User: My target is the UPF0346 protein STER_0477 from Streptococcus thermophilus: MRKSFYTWLMAQRNPKSNEPVAILADLAFEDSTFPKHTDDFEEVSRYLEDHASFSFNLGQFDQIWEDYLAH

My starting design is this nanobody: QVQLVESGGGSVQAGGSLRLSCAASGSISSIKMMGWFRQAPGKEREGVAALIVNSDWTYYADSVKGRFTVSLDNAKNTVYLQMNSLKPEDTALYYCAAGLRLSFRLGSVENYNYWGQGTQVTVSA

Computed backbone of the complex, before any changes:
């Protein structure tokens, strides 16, 4: 069974890294409402569009999601 | 403890430009976000522009998009706000702010822990 995106993402936390995945991991960690039990790209993507105030780079998120699918 | 000192405010005519600076000192390694806020008389303090430190991720209020640019010089621990095509509505006291925790809501006052004393920007018609 596939891990949820959040579960996978928490393993990517690295306070010494400036990689987009590490930054997203820390953002999600600090957000008590982040979807924690889904493996659905569109559910997570919609959450980010609705809740992040900064410009969300779709290419960066697509790459993070591809990395999630590969593991 | 973090100290923030703003500079670069002043008076300009509509259509003009200003560059604000905010020098950070103290426990600066703990800063995760930096931003600019503004408050006009009789209004609440509002987010203008902000960034996540060591990233390309930035926030701009809709009213300033395309006119203002926020940037950070890590070597000088200084955040800048380049303000172009200024309008009278941009007249306000501008505050620098630093946040110790990341948040998806970069423009929200409650997510910032340290504040400067503010620098006045006045734009005349």
């Amino acid at each position: 069974m596939r891990k949820s995106f959040y579960t996978w993402l928490m393993a990517q936390r690295n306070p010494k890294s400036n990689e987009p995945v590490a930054i997203l991991a820390d953002l999600a960690f600090e957000d008590s409402t982040f979807p924690k039990h889904t493996d659905d790209f569109e559910e997570v993507s919609r959450y980010l569009e609705d809740h992040a105030s900064f410009s969300f780079n779709l290419g960066q998120f697509d790459q993070i999601w591809e990395d999630y699918l590969a593991h | 403890q973090v100290q923030l000192v703003e500079s670069g405010g002043g008076s300009v005519q509509a259509g003009g430009s200003l560059r604000l600076s905010c020098a950070a000192s103290g426990s600066i390694s703990s800063i995760k976000m930096m931003g600019w806020f503004r408050q006009a008389p009789g209004k609440e303090r509002e987010g203008v522009a902000a960034l996540i430190v060591n990233s390309d991720w930035t926030y701009y209020a809709d009213s300033v998009k395309g006119r203002f640019t926020v940037s950070l010089d890590n070597a000088k621990n200084t955040v800048y706000l380049q303000m172009n095509s200024l309008k009278p509505e941009d007249t306000a006291l501008y505050y620098c702010a630093a946040g110790l925790r990341l948040s998806f809501r970069l423009g929200s006052v409650e997510n910032y822990n340290y504040w400067g004393q503010g620098t006045q920007v006045t734009v005349s018609a």

How does it sit on the target?

Advisor: It uses CDR2 and CDR3, with residues numbered sequentially along each chain, not by an antibody scheme. In CDR2, Trp57 lies against the target's Ile23, Leu24, Leu27 and Phe54 and hydrogen-bonds to its Gln60. In CDR3, Phe104 sits among the target's Leu24, Leu27, Asp31, Phe34, Leu48, Ala52 and Phe54, while Arg101 forms a salt bridge with its Glu30. The binder's Thr58, Phe104 and Leu106 make backbone hydrogen bonds to the target loop carrying Ser53 and Ser55. All structures and binding effects here are model predictions, and experiments might show otherwise.

User: What does the binder mutation Phe104Leu do?

Advisor: The mutant is a poorer predicted binder than the start. Leucine keeps the backbone hydrogen bonds to the target's Ser53 and gains its His51, but loses Leu24, Phe34 and Leu48. It seems too short to fill this largely hydrophobic pocket.

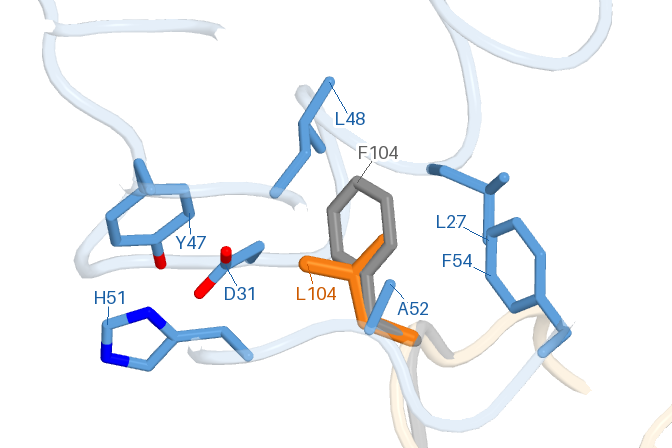
Phe104Leu near the target's Leu27, Leu48 and Phe54, with the old side chain gray, the new one orange and target residues blue. Throughout, dashed lines are the polar contacts of just the one model drawn; the text follows the consensus of the predictions, so the two can differ.

User: And Phe104Tyr?

Advisor: Computed binding goes down sharply, and no reliable pose emerges. Tyrosine adds only a hydroxyl, so the pocket may lack room for it or a partner to offset burying a polar group.

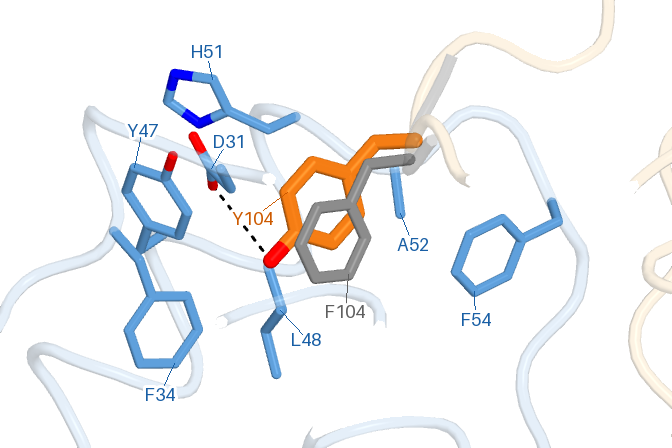
Phe104Tyr with the target's Asp31, Phe34 and Leu48.

User: What about Trp57Phe/Val109Pro?

Advisor: It ranks worse. Phe57 picks up the target's Phe56 but loses Leu24 and, lacking the indole NH, the hydrogen bond to Gln60. Position 109 makes no lasting target contact either way. That points toward the lost tryptophan, though proline could also disturb CDR3.

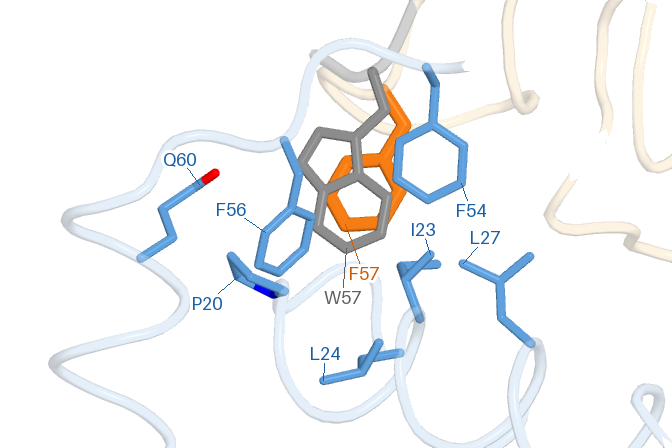
Trp57Phe with the target's Ile23, Leu24, Phe56 and Gln60.

User: How does Asn54His fare?

Advisor: The predicted effect is positive, making this the best design so far. Histidine rests against the target's Asn18, as asparagine did. Its ring may offer a broader surface, but the contacts don't clearly explain the gain.

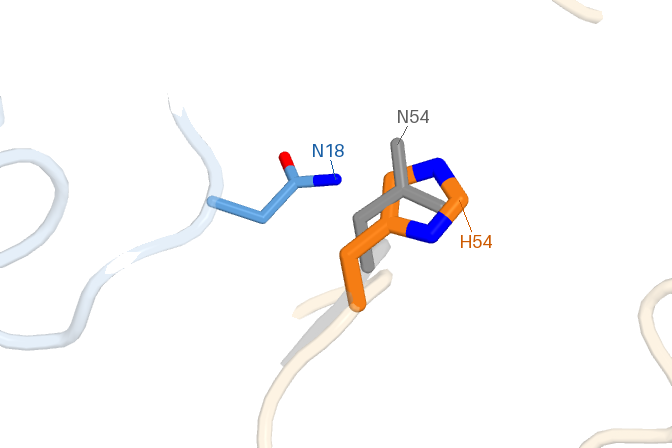
Asn54His beside the target's Asn18.

User: With His54 carried forward, what does Trp57Leu/Tyr59Gln do?

Advisor: It ranks far worse. Trp57 covered the target's Pro20, Ile23, Leu24, Leu27, Phe54 and Phe56 and bonded to Gln60, whereas leucine retains only Ile23. Position 59 moves from the target's Ser53 to Phe54 and Phe56, and the whole pose shifts. Losing the broad indole is a plausible cause, but neither mutation is isolated.

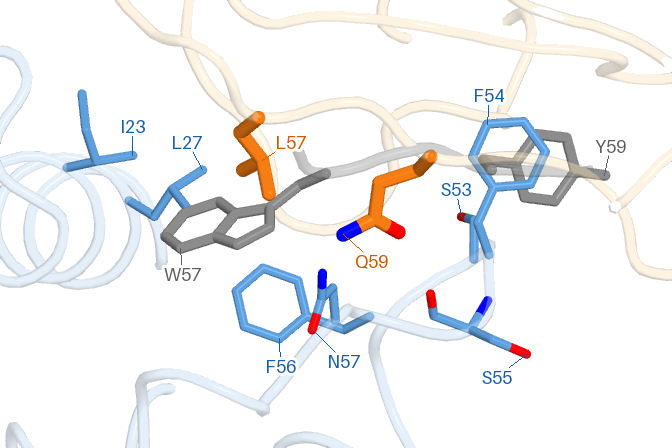
Trp57Leu/Tyr59Gln with the target's Ile23, Leu27, Ser53 and Phe54.

User: And Leu102Tyr?

Advisor: Computed binding is about unchanged, so the mutation isn't kept. Tyrosine preserves leucine's contacts with the target's Asp26 and Leu27 and extends to Ile23. This helix face apparently has room for a ring.

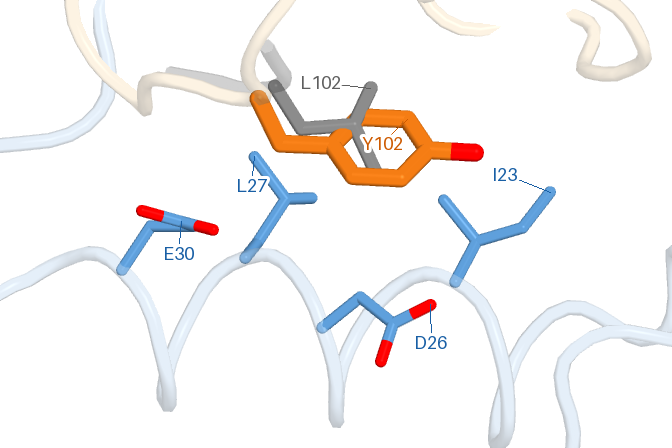
Leu102Tyr with the target's Ile23, Asp26 and Leu27.

User: What happens with Trp57Leu/Ser103Tyr?

Advisor: The mutant is a much poorer predicted binder, with no dependable pose. It gives up the tryptophan's packing and puts a large ring where serine only grazed the target's Leu27 and Phe54. Either could be responsible.

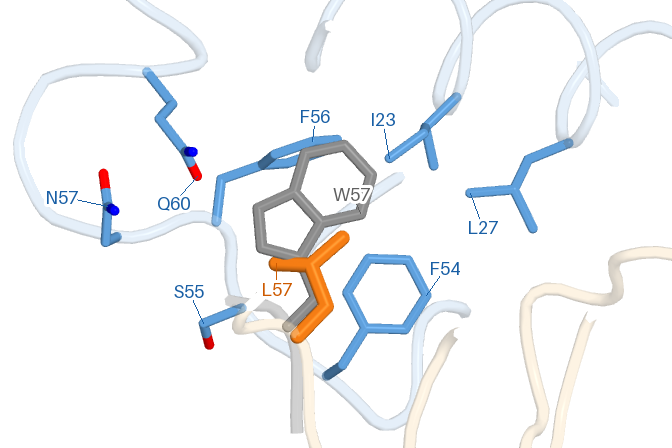
Trp57Leu with the target's Ile23, Leu27, Phe54 and Gln60.

User: And Ser103Thr/Phe104Pro?

Advisor: The predicted effect is strongly negative, and the binder's placement is uncertain. Proline removes both the pocket-filling ring and the backbone NH, which probably undermines the pairing with the target's Ser53. Threonine's share can't be separated.

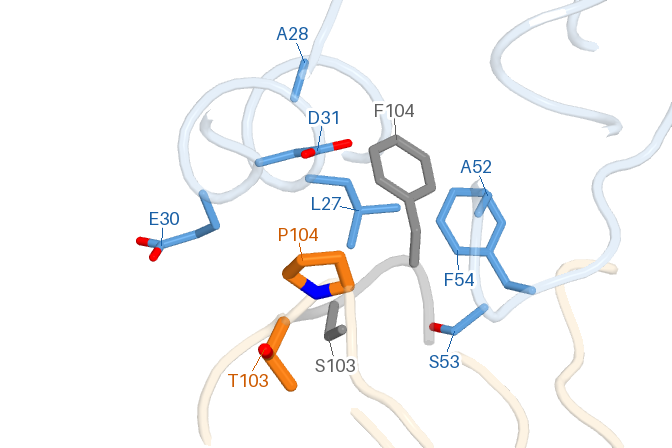
Ser103Thr/Phe104Pro with the target's Leu27, Asp31, Ser53 and Phe54.

User: How about Tyr59Lys/Phe104Val?

Advisor: It ranks far worse, without a trustworthy pose. Valine is shorter even than leucine and would probably leave much of the pocket empty. Lysine also replaces the ring that lay against the target's Ser53, so both may contribute.

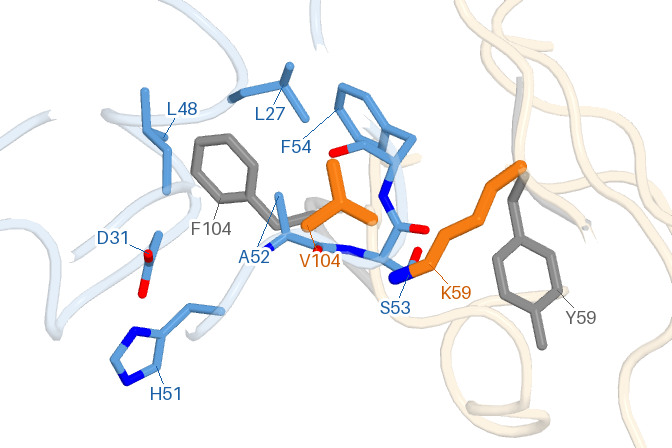
Tyr59Lys/Phe104Val laid onto the earlier design's pose, with the target's Leu27, Leu48, Ser53 and Phe54.

User: What does Asp56Arg/Ser103Val do?

Advisor: Computed binding falls steeply, and no convincing pose is found. Asp56 only brushed the target's Gln60, and Ser103 its Leu27 and Phe54, so these contacts explain little. Charge reversal or a branched residue disturbing CDR3 might be the cause.

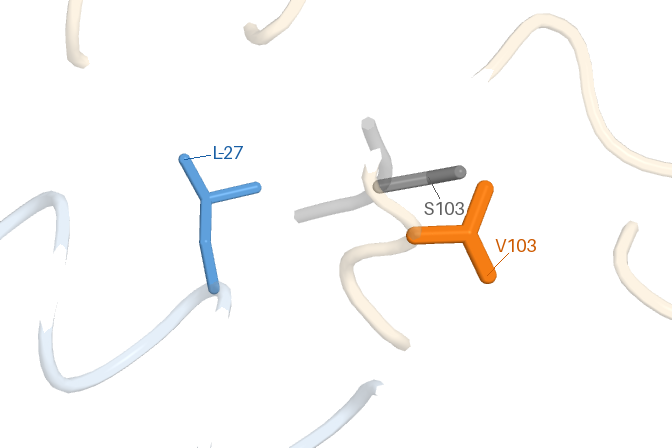
Ser103Val beside the target's Leu27.

User: And Arg101Asn/Phe104Leu?

Advisor: This is a far poorer predicted binder. Asparagine hardly reaches the target's Glu30, ending the salt bridge, while Leu104 gives up the target's Leu24, Ala28, Phe34 and Leu48.

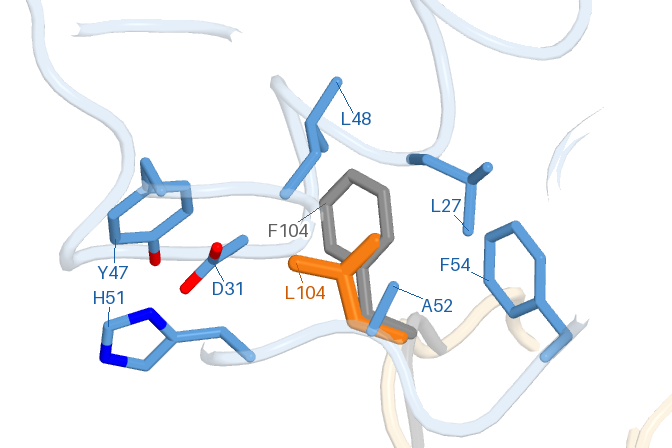
Phe104Leu with the target's Leu27, Asp31, Leu48 and His51.

User: What about Arg101Asn alone?

Advisor: It ranks worse, though by less than the double mutant. The short, neutral amide makes only glancing contact with the target's Glu30. Arginine's reach and positive charge both appear useful here.

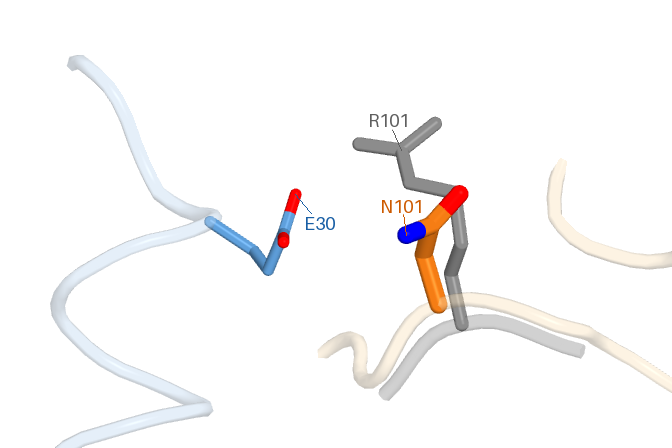
Arg101Asn beside the target's Glu30.

User: How does Gly107His do?

Advisor: The predicted effect is neutral, and the best design so far still carries only Asn54His. Histidine leans on the target's Ser53, which glycine scarcely met, but that added contact brings no clear benefit.

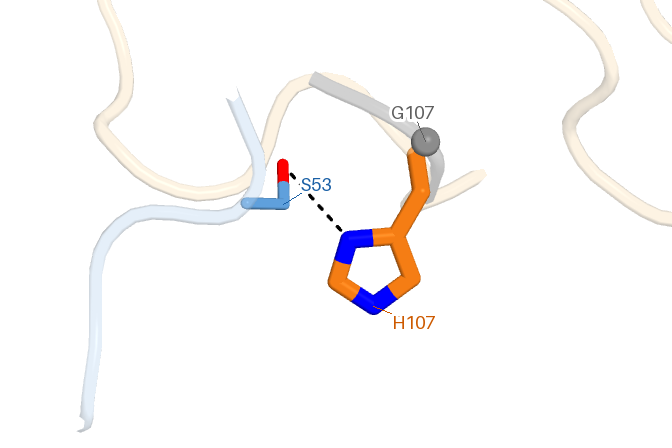
Gly107His beside the target's Ser53.

User: And the combination Leu102Tyr/Gly107His?

Advisor: Computed binding goes up, and this becomes the best design so far. Tyr102 again adds the target's Ile23, and His107 now hydrogen-bonds to Ser53 as well as resting on it. Neither helped clearly alone, so small gains on either side of Phe104 may add up.

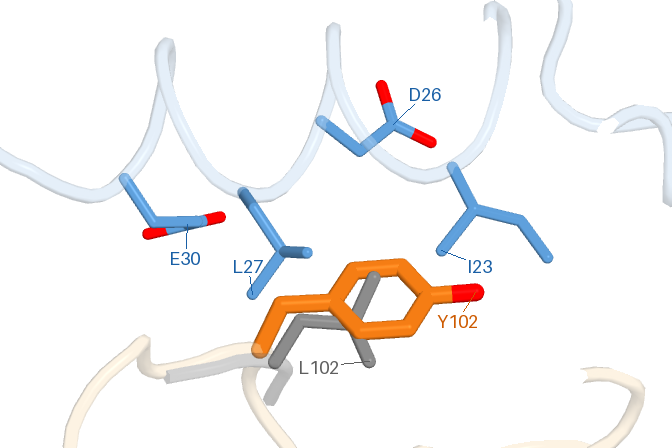
Leu102Tyr with the target's Ile23, Asp26, Leu27 and Glu30.

User: Building on that, what does Ser55Thr/Leu106Ile do?

Advisor: The mutant is a better predicted binder, and both mutations are kept. Threonine, with its extra methyl, settles against the target's Ile23, which serine only skimmed. Ile106 preserves leucine's contact with the target's Phe54 and backbone bond to Ser53. Elsewhere, the binder's Asp56 gains a hydrogen bond to the target's Asn57 and His107 a backbone bond to Ser53, while binder Ile52 loses Leu27. The fit may be snugger, but neither mutation can take sole credit.

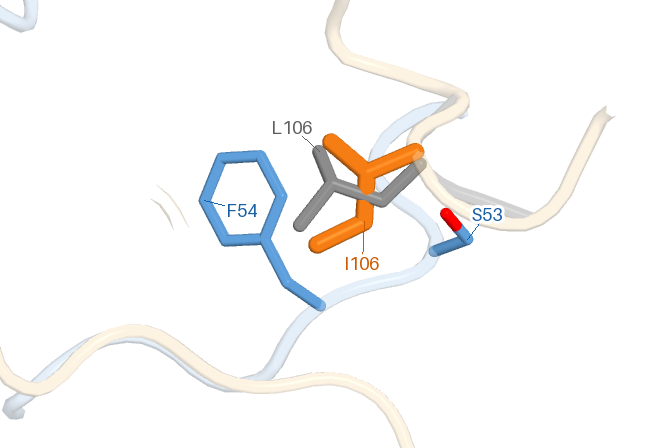
Leu106Ile with the target's Ser53 and Phe54.

User: What does Trp57Phe do on its own in this design?

Advisor: It ranks far worse. Phenylalanine keeps the target's Leu27, Phe54 and Phe56 but loses Pro20, Ile23, Leu24 and the Gln60 hydrogen bond. Aromatic character alone seems insufficient without the indole's breadth and NH donor.

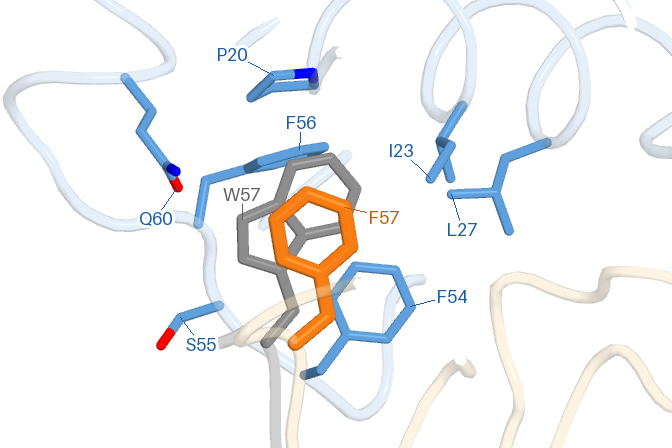
Trp57Phe with the target's Pro20, Ile23, Leu27 and Gln60.

User: And Trp57Phe/Tyr102Leu?

Advisor: The predicted effect is again strongly negative. Phe57 touches the target's Gln60 without hydrogen-bonding and loses Pro20, Leu24 and Leu27, while Leu102 gives up Ile23. Restoring leucine doesn't rescue the smaller ring at 57.

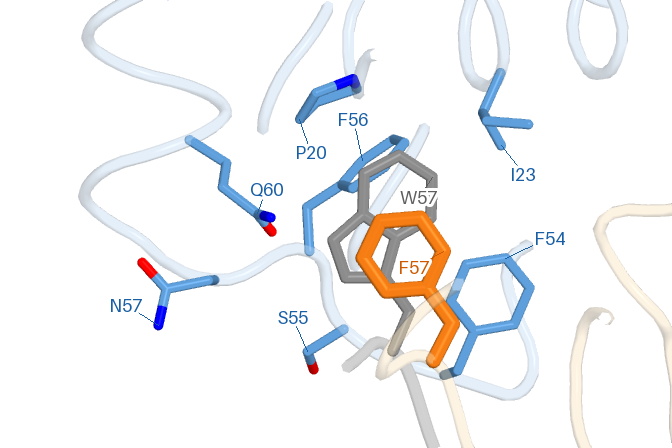
Trp57Phe with the target's Ile23, Phe54, Phe56 and Gln60.

User: What about Thr55Phe/Asp56Val?

Advisor: Computed binding drops sharply. The binder's Phe55 spreads from the target's Ile23 to Pro20 and Gln60, but Val56 cannot keep aspartate's hydrogen bond to Asn57. That loss, or crowding beside Trp57, may outweigh the added packing.

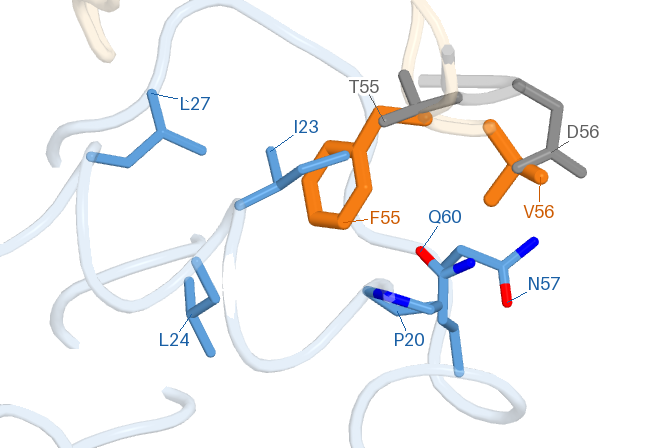
Thr55Phe/Asp56Val with the target's Pro20, Ile23, Asn57 and Gln60.

User: And Thr55Pro?

Advisor: It is a poorer predicted binder. Proline still contacts the target's Ile23, but the binder's Asp56 loses its bond to Asn57 and Trp57 loses Leu24. The constrained backbone may pull these neighbors out of position.

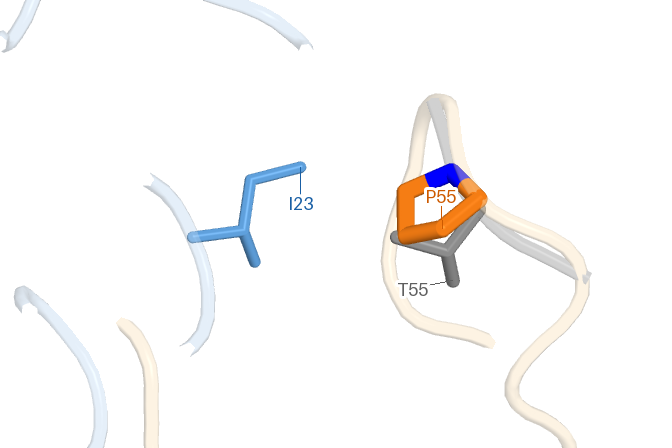
Thr55Pro beside the target's Ile23.

User: Which design is best overall?

Advisor: The one carrying Asn54His/Ser55Thr/Leu102Tyr/Leu106Ile/Gly107His, which ranks far better than the start and has a confidently predicted interface: QVQLVESGGGSVQAGGSLRLSCAASGSISSIKMMGWFRQAPGKEREGVAALIVHTDWTYYADSVKGRFTVSLDNAKNTVYLQMNSLKPEDTALYYCAAGLRYSFRIHSVENYNYWGQGTQVTVSA

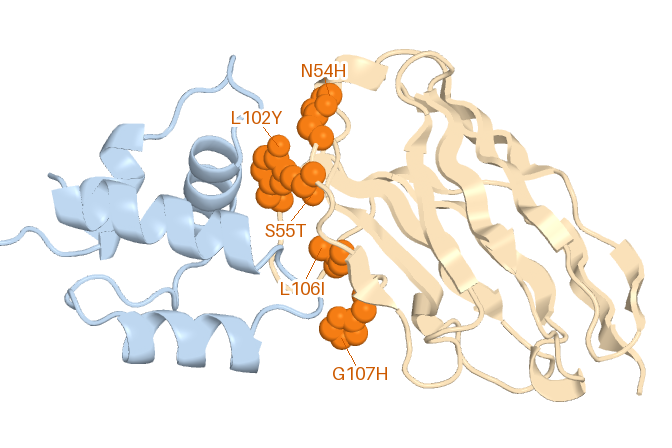
The final complex, with the target pale blue, the binder pale orange and side chains that differ from the start as orange spheres.

User: So what does this target want from a binder?

Advisor: The predictions favor two aromatic anchors. Phe104 fills the pocket lined by the target's Leu24, Leu27, Phe34, Leu48 and Phe54. Trp57 spans the target's hydrophobic surface from Pro20 to Phe56 and hydrogen-bonds to Gln60. They also favor a long, positive side chain at binder position 101 for the target's Glu30, and preserved backbone bonds to its Ser53 and Ser55.

Around that core, the predicted gains come from His54 against the target's Asn18, from Tyr102 on the helix paired with His107 at Ser53, and from Thr55 on Ile23 paired with Ile106 on Phe54.

The predictions argue against smaller residues at either anchor, a hydroxyl on the ring at 104, a short neutral residue at 101 and proline at 55. Keeping the binder's Asp56, Tyr59 and Ser103 also looks prudent, though these were only changed alongside other residues, so their individual importance is uncertain.